Fitting a minibinder to a plant phosphotransfer protein

A binder that settles on a surface of helices must cover exposed hydrocarbon without stranding the polar groups beside it. On the histidine-containing phosphotransfer protein of Saponaria officinalis, the site mixed leucines, isoleucines and aromatic rings with serines, asparagines and charged residues, so shape and hydrogen bonding had to be reconciled. All structures and outcomes described here were computed predictions, not laboratory measurements.

Target sequence: MAAGSKESLLRTMDAIITELEQEGLINKYFRLSSQLKEVNGPYFFANLLLTFISDTHNALMEIAKLLDEEFVNFDALDQIAIKLKGSASCIGLVCISRACANLRCGIDVKSHIGCIQAKNEIQHEFGRIHARLDAITQLEQQLILN

Starting binder, 69 residues: SEEIEKISEKNKSRLEEEAEEVKESFPGSSFVKAFIEQFEKNIKDGSGKFTEKSYKLYLQLLAAIREIN

Folding the sequences together gives this model.
Amino acid sequence: MAAGSKESLLRTMDAIITELEQEGLINKYFRLSSQLKEVNGPYFFANLLLTFISDTHNALMEIAKLLDEEFVNFDALDQIAIKLKGSASCIGLVCISRACANLRCGIDVKSHIGCIQAKNEIQHEFGRIHARLDAITQLEQQLILN
Amino acid sequence: SEEIEKISEKNKSRLEEEAEEVKESFPGSSFVKAFIEQFEKNIKDGSGKFTEKSYKLYLQLLAAIREIN
Repeated sequence: MAAGSKESLLRTMDAIITELEQEGLINKYFRLSSQLKEVNGPYFFANLLLTFISDTHNALMEIAKLLDEEFVNFDALDQIAIKLKGSASCIGLVCISRACANLRCGIDVKSHIGCIQAKNEIQHEFGRIHARLDAITQLEQQLILN
Repeated sequence: SEEIEKISEKNKSRLEEEAEEVKESFPGSSFVKAFIEQFEKNIKDGSGKFTEKSYKLYLQLLAAIREIN
């Protein structure tokens, strides 16, 4: 119960989100999607972020596996790219969404090097925000419990 | 606090159609399922939480999923 005041938790979360906005890593859809907890219940946004984090980790692993095959299944690769891009766009992770679009560009021209570069970009952009998404998720959960 | 506006049946139907289109465009997406499943539950349970404000919010986010692709 000594997690600090509700106001302190809200200020901390707002500071993290503001930093992400100032760095250009998120757009308006992050805060818009966070409002869904007012519609769908207090755990909704935290669970959505956790789903995204898990999906991104799994997508990166599967993309790497597909790109290691002697003959790349570009259709399977594109299905992963479409899904991850849509998820990132929904919660306003603009740099990850762009990296997914770059992967789709590589797929369109069947460029193995282009797809590898885009996969690395997705991994890099996810690495830039992952810890702060975890922090926001934890703060959302603390606000519910307190 | 503001009064909660109730959504019309026409707007509920419109949102259901848009949500089905997104589900069809992103088959097997855990994120899309998680994103849409709760709104479908709210409509089925007949809760008053699906208001005009909620309708506009969901339409914006569904458009974000589709448009940026």

In the starting model, the binder's second helix laid Phe31 against target Leu48, Phe52, Ser87, Cys90 and Ile91, and Phe35 against target Leu36, Leu48 and Cys90. The backbones of binder Pro27 and Phe31 hydrogen-bonded to target Lys83 and Asp55, respectively. The third helix ran across the target from Val39 to Gly86. Each trial made substitutions in the incumbent, the best binder so far, and was compared with it.

Trial 1 introduced p.Phe39Ala/p.Tyr58Asp, and predicted binding was greatly reduced. Binder Phe39, in the second helix, had only grazed target Asn40, whereas Tyr58, in the third, had covered target Leu36 and hydrogen-bonded to Asn40. The variant had no reliable bound arrangement. A short carboxylate is a poor cover for leucine, but the loss of either ring could have been responsible.

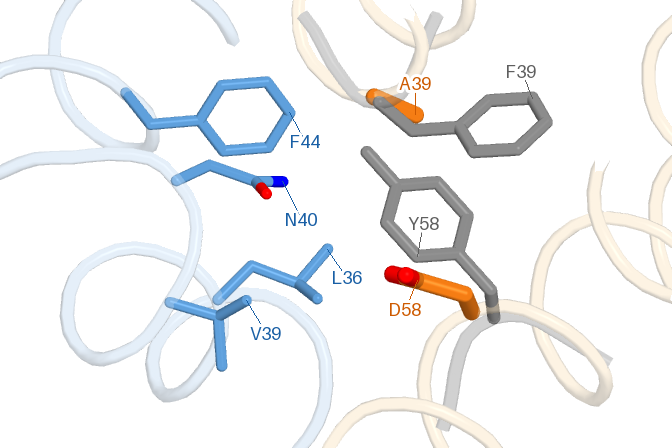
The p.Phe39Ala/p.Tyr58Asp substitutions near target Leu36, Val39, Asn40 and Phe44, with old side chains gray, new ones orange and target residues blue. The close-ups each come from a single predicted structure, whose polar contacts are dashed; the text counts only contacts that most of the models share.

Trial 2 made p.Leu61Ile alone. Predicted affinity fell sharply. Leu61, in the third helix, had rested against target Ser33 and Leu36, and its isomer could not be placed with confidence. Isoleucine branches closer to the backbone and is less favorable in a helix, which suggested that hydrophobicity alone was insufficient here.

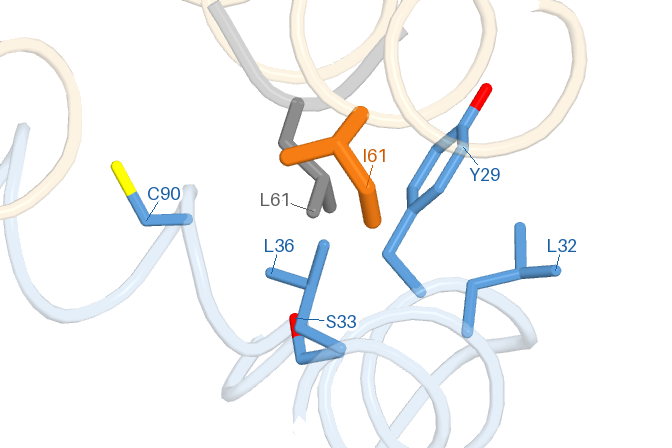
The p.Leu61Ile substitution among target Tyr29, Leu32, Ser33, Leu36 and Cys90.

With p.Gln38Leu/p.Ile68Lys, in trial 3, predicted binding was essentially unchanged. In the second helix, Leu38 kept the glutamine's contact with target Asn40 but lost Phe44. Near the binder's end, Lys68 gave up the backbone hydrogen bond to target Lys85 and found no lasting partner. Binder Leu61 gained target Cys90 while binder Ser54 left Val39, so gains and losses may have offset each other. The incumbent stayed.

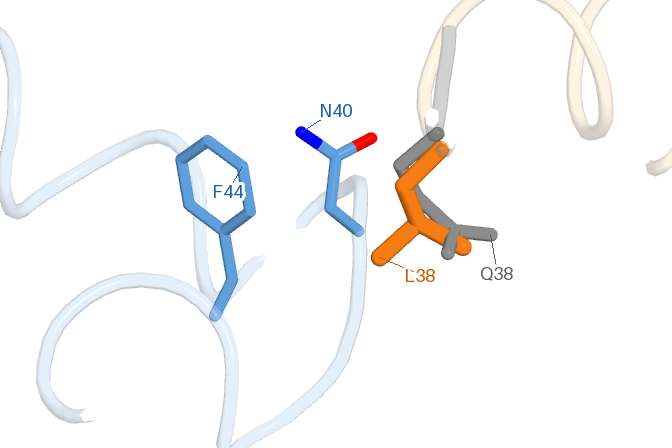
The p.Gln38Leu substitution beside target Asn40 and Phe44.

Trial 4 tested p.Leu61Arg, which was expected to be a far weaker binder. The leucine's contacts with target Ser33 and Leu36 gave way to an uncertain placement. Burying a long, charged side chain is costly, and together with the isoleucine result this pointed to a space selective for both shape and polarity.

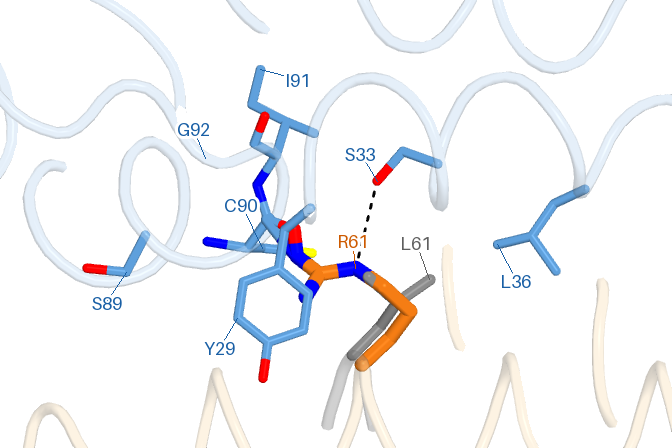
The p.Leu61Arg substitution with target Tyr29, Ser33, Leu36, Ser89, Cys90 and Ile91.

Computed binding went down steeply in trial 5, with p.Ser25Pro/p.Ala34Val. Binder Ser25 had brushed target Ile82, and Ala34 had lain at the fringe of target Phe44, Leu48 and Thr51. No dependable complex emerged. Proline in the first helix or a branched valine in the second might have distorted the binder, but the effects were not separated.

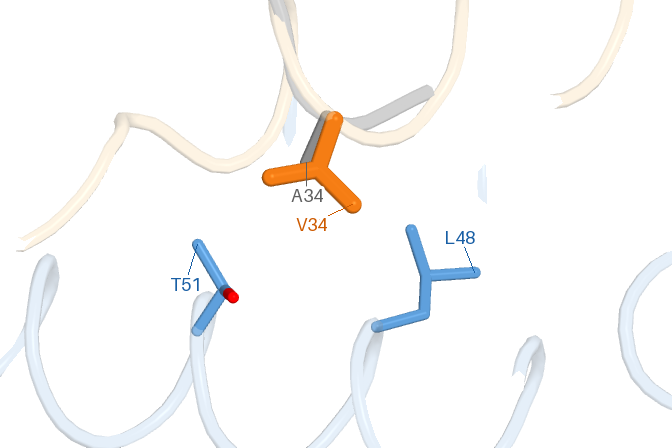
The p.Ala34Val substitution near target Leu48 and Thr51.

Trial 6 combined p.Tyr58Asp/p.Ile65Leu, and predicted binding was much weaker. Besides the tyrosine's hold on target Leu36 and Asn40, this altered the third-helix residue lying over target Gly86 and Cys90. The binding mode was again unresolved. Asp58 was now common to two large losses, making it a suspect, although it was never tested alone.

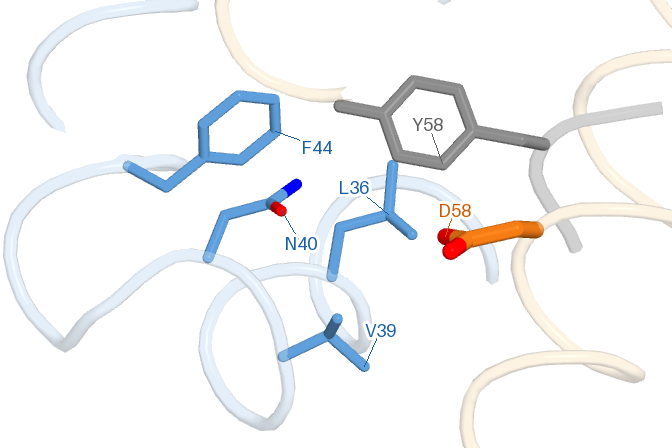
The p.Tyr58Asp substitution near target Leu36, Val39, Asn40 and Phe44.

For p.Ala34Asn/p.Ser54Lys, in trial 7, predicted affinity fell a long way. Two small side chains grew, one bordering target Leu48 and the other, in the third helix, touching target Val39, and no trustworthy complex resulted. Crowding was plausible, since both replacements of Ala34 had been larger, but neither had been made alone.

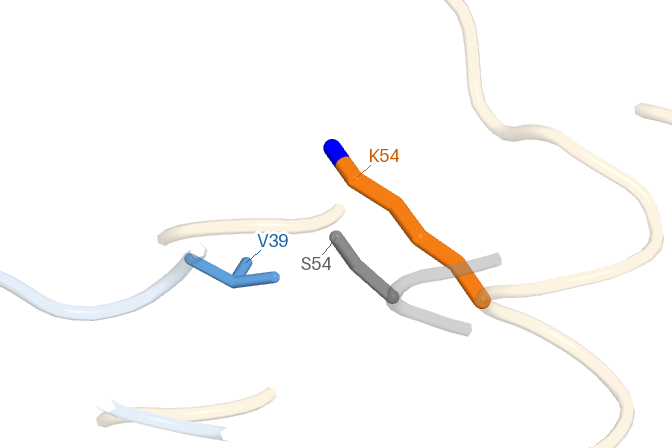
The p.Ser54Lys substitution beside target Val39.

Trial 8 brought p.Leu57Ile/p.Ile68Tyr, and predicted binding was improved. In the third helix, Ile57 retained target Leu32 and Leu36 while releasing Gln35. Tyr68 preserved the backbone hydrogen bond to target Lys85 and added packing against Lys85 and Ser89; an aromatic ring can lie along the hydrocarbon part of a lysine. Binder Leu61 also exchanged target Leu36 for Cys90. Neither substitution could be credited separately, and both passed into the new incumbent.

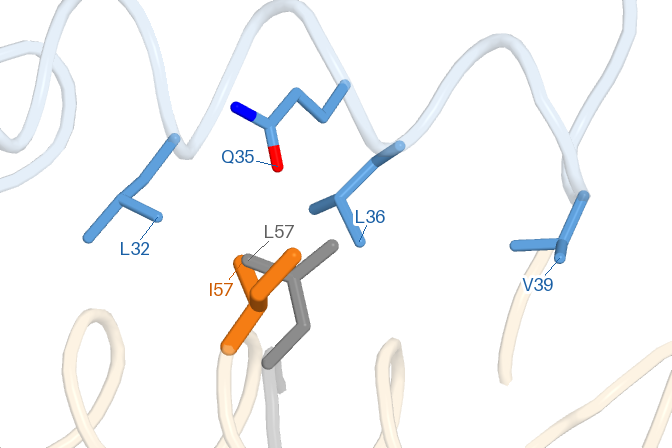
The p.Leu57Ile substitution with target Leu32, Gln35, Leu36 and Val39.

In trial 9, p.Phe50Met left predicted binding about the same. In this incumbent the loop residue Phe50 had no persistent target contact, and methionine made none either, although neighboring Lys49 reached target Val39. The position seemed to contribute little, and the substitution was not kept.

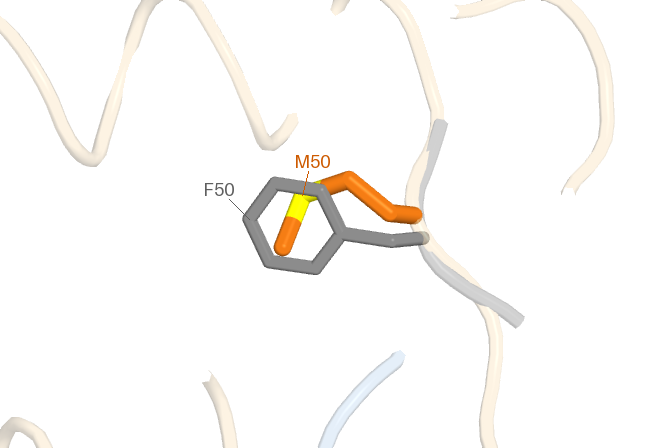
The p.Phe50Met substitution, with no target residue near enough to be drawn.

Trial 10 made p.Ser29Asn in the loop before the second helix. Computed binding went down markedly. Both side chains only skimmed target Lys83 and Ser87, but binder Phe26 lost target Gly86, and the backbone hydrogen bonds from binder Pro27 to Lys83 and from binder Phe31 to Asp55 disappeared. The larger amide probably shifted the loop, so that a lightly contacting residue cost its neighbors their hold.

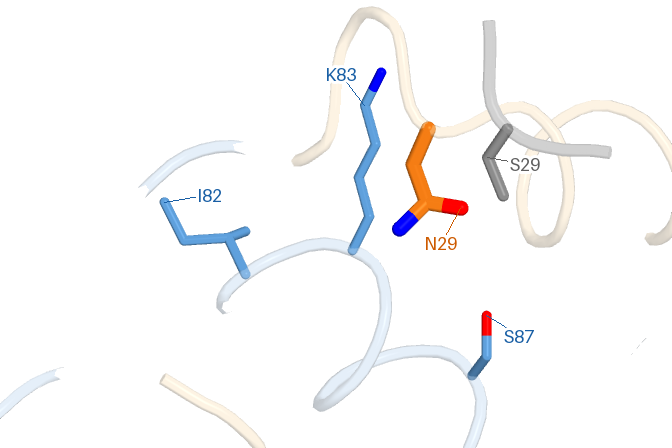
The p.Ser29Asn substitution near target Ile82, Lys83 and Ser87.

Trial 11 paired p.Ser29Asn/p.Leu61Ile, giving what was expected to be a much weaker binder. In the incumbent, Leu61 sat among target Tyr29, Ser33 and Cys90, and Ser29 lay close to target Lys83 and Ser87. The variant could not be confidently docked, consistent with the effect of each substitution alone.

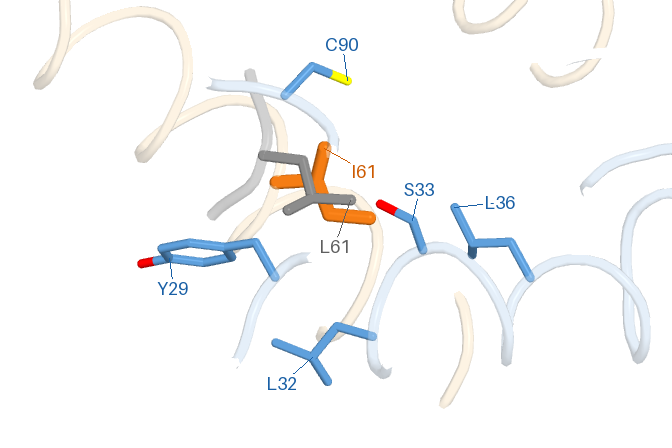
The p.Leu61Ile substitution surrounded by target Tyr29, Leu32, Ser33, Leu36 and Cys90.

With p.Gly28Asp/p.Ser29Asn, in trial 12, predicted binding was greatly reduced. Asp28 might have paired with target Lys83, yet it stayed as marginal a contact as the glycine. Binder Ser30 gained a hydrogen bond to target Asp55, and binder Gln38 reached Phe44, but the losses seen with Asn29 alone all recurred. The added charge evidently did not restore the loop's fit.

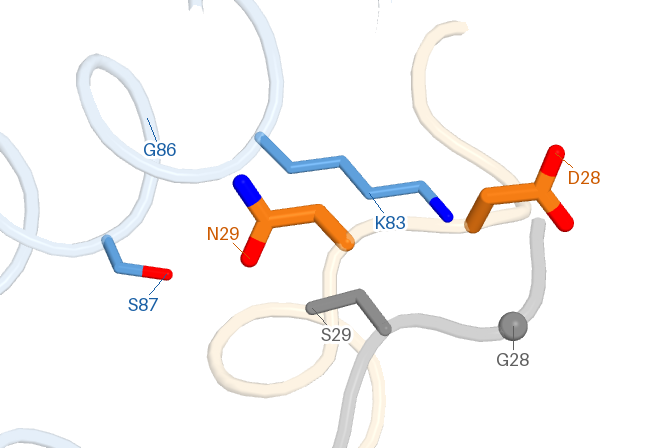
The p.Gly28Asp/p.Ser29Asn substitutions near target Lys83, Gly86 and Ser87.

Trial 13 introduced p.Phe26Tyr/p.Leu61Ile, and predicted affinity fell heavily. In the loop, Tyr26 kept target Ile82 and Gly86 but lost Lys83, while Ile61 kept target Ser33 and Cys90 but lost Tyr29. The backbone bonds of binder Pro27 and Phe31 vanished, and binder Ile65 left Gly86, despite new contacts with target Thr51 and Phe44. Ile61 could have accounted for the fall, leaving the tyrosine's effect unknown.

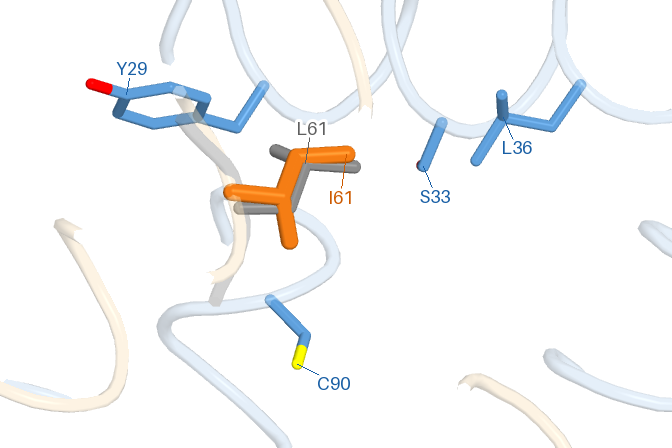
The p.Leu61Ile substitution beside target Tyr29, Ser33, Leu36 and Cys90.

Trial 14 made p.Gln38Ala, and predicted binding was stronger. The incumbent's glutamine had touched target Asn40, whereas alanine met both Asn40 and Phe44. Binder Phe50 regained target Val39, although binder Phe26 lost Gly86 and binder Asn42 lost its hydrogen bond to Asn40. A small, helix-favoring residue may have let the second helix sit more closely, an advantage not apparent in the earlier pair containing Leu38. This design became the incumbent.

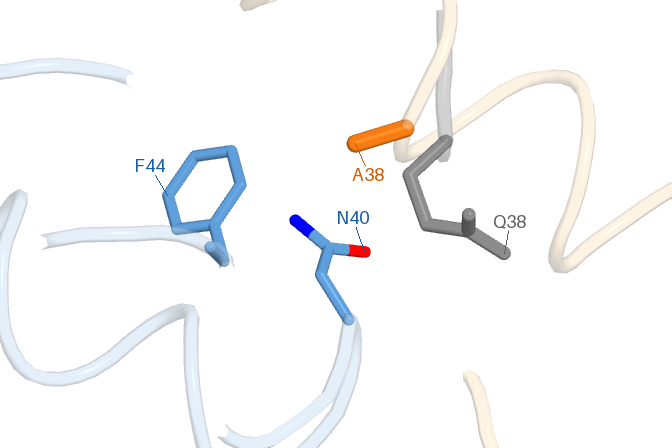
The p.Gln38Ala substitution beside target Asn40 and Phe44.

Computed binding went down with p.Ala64Asn, in trial 15. Like alanine, Asn64 lay against target Tyr29 and Ser89, and it added a hydrogen bond to the Ser89 backbone. The contacts thus did not explain the decline. Stripping water from the amide, or placing asparagine within the third helix, may have cost more than the bond returned.

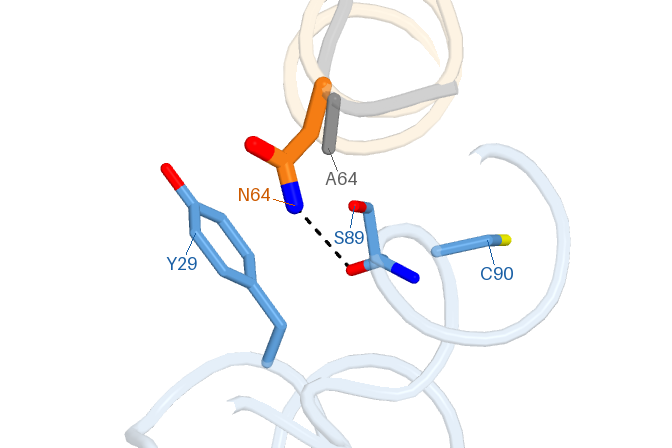
The p.Ala64Asn substitution with target Tyr29, Ser89 and Cys90.

In trial 16, p.Leu61Ile/p.Ala64Asn made predicted binding far weaker. Ile61 retained the leucine's partners, and Asn64 bonded to the target Ser89 backbone while losing its packing there. Farther away, binder Phe26 and Phe31 gained target Gly86 and Thr51, but binder Phe50 left Val39 and the backbone bonds to Lys83 and Asp55 broke again. The drop exceeded that with Asn64 alone, suggesting that Ile61 disturbed the seating of the whole binder.

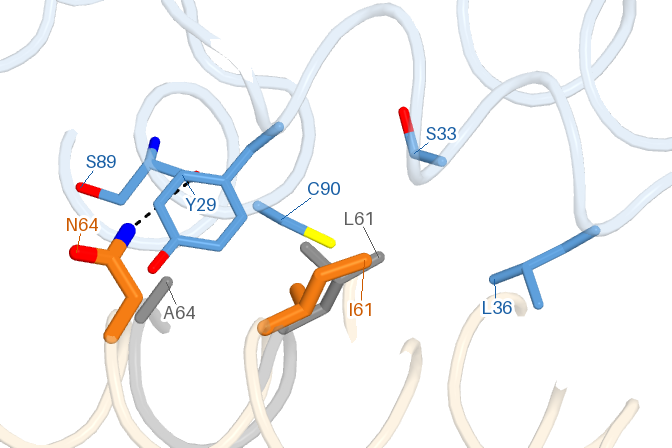
The p.Leu61Ile/p.Ala64Asn substitutions among target Tyr29, Ser33, Leu36, Ser89 and Cys90.

Trial 17 tested p.Val32Ile, and predicted affinity held level. Valine at this second-helix position had no regular partner on the target, and the extra carbon brought only glancing contact with target Lys83 and Ser87. That was apparently too little to matter, and valine remained.

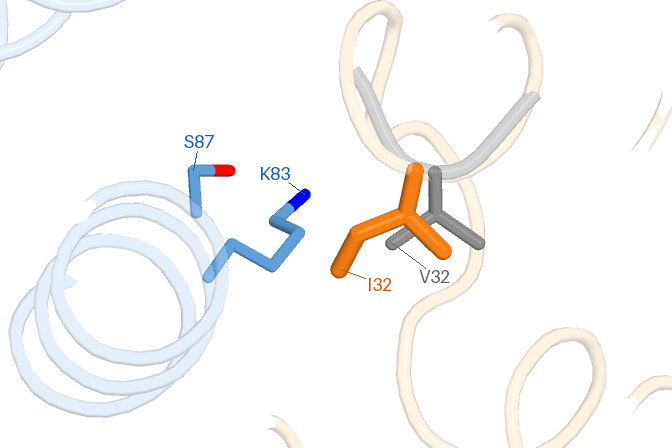
The p.Val32Ile substitution near target Lys83 and Ser87.

Predicted binding was also about unchanged with p.Val32Ile/p.Tyr68Leu, in trial 18. Ile32 brushed target Ser87. Tyr68, by now only loosely touching target Lys85 and Arg104, gave way to a leucine that grazed Lys85, and binder Ala64 lost Ser89. The ring therefore seemed dispensable in this setting, although the incumbent was retained.

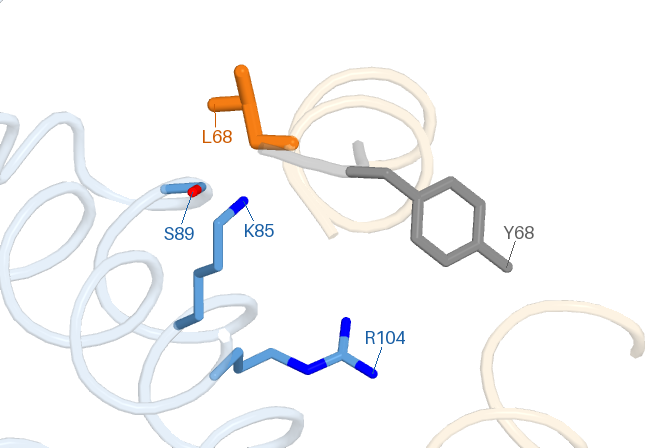
The p.Tyr68Leu substitution near target Lys85, Ser89 and Arg104.

Trial 19 made p.Gln60Asp/p.Ala64Asn, and predicted binding was reduced. In the third helix, Gln60 had skirted target Lys28, Tyr29 and Leu32, whereas Asp60 both lay against Tyr29 and hydrogen-bonded to it. Asn64 again bonded to the target Ser89 backbone, and binder Phe26 regained Gly86. These additions did not overcome the penalty already seen with Asn64.

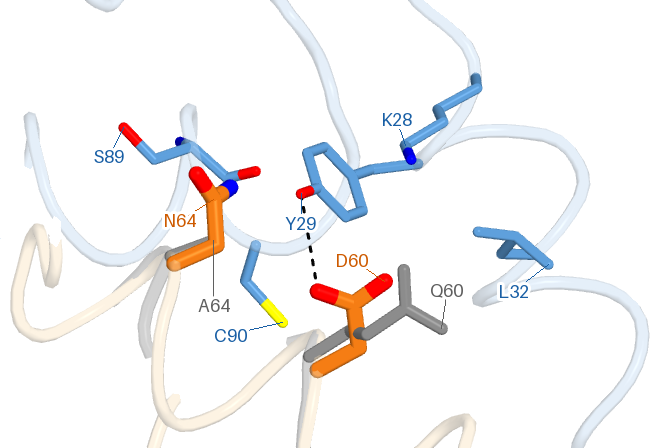
The p.Gln60Asp/p.Ala64Asn substitutions with target Lys28, Tyr29, Leu32, Ser89 and Cys90.

The best design was that of trial 14, carrying p.Gln38Ala/p.Leu57Ile/p.Ile68Tyr. Its interface was modelled with confidence, and it was expected to be a far stronger binder than the starting design.

Final binder: SEEIEKISEKNKSRLEEEAEEVKESFPGSSFVKAFIEAFEKNIKDGSGKFTEKSYKIYLQLLAAIREYN

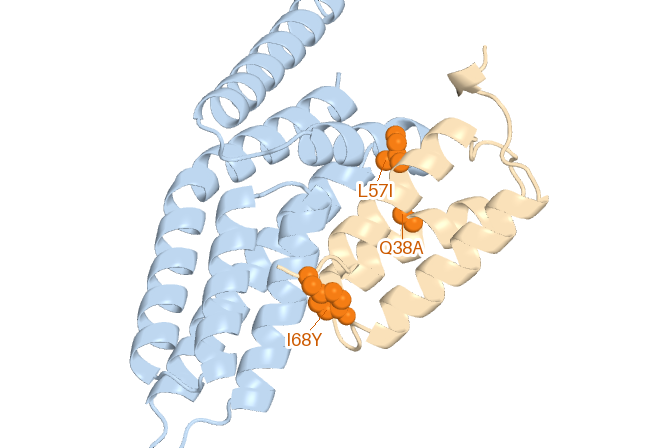
The whole final complex, with the target pale blue, the binder pale orange and the side chains that differ from the start as orange spheres.

The predictions favored a nonpolar center bordered by well-placed hydrogen bonds. Binder Phe31 and Phe35, never varied, covered the patch around target Leu48 and Cys90. In the third helix, Ile57 met target Leu32 and Leu36, Tyr58 combined a ring over Leu36 with a bond to Asn40, and Ile65 covered Gly86 and Cys90. Position 61 called for leucine, as both isoleucine and arginine greatly weakened predicted binding.

Small side chains were favored at binder Ser29, Ala38 and Ala64, and less certainly at Ala34 and Ser54. Positions 32, 50 and 68 tolerated the hydrophobic replacements tried. The predictions argued against asparagine at 29 or 64, tentatively against aspartate at 58, and against changes that cost the binder its backbone hydrogen bonds to target Lys83 and Asp55. Preserving that fit counted for more than adding new polar contacts.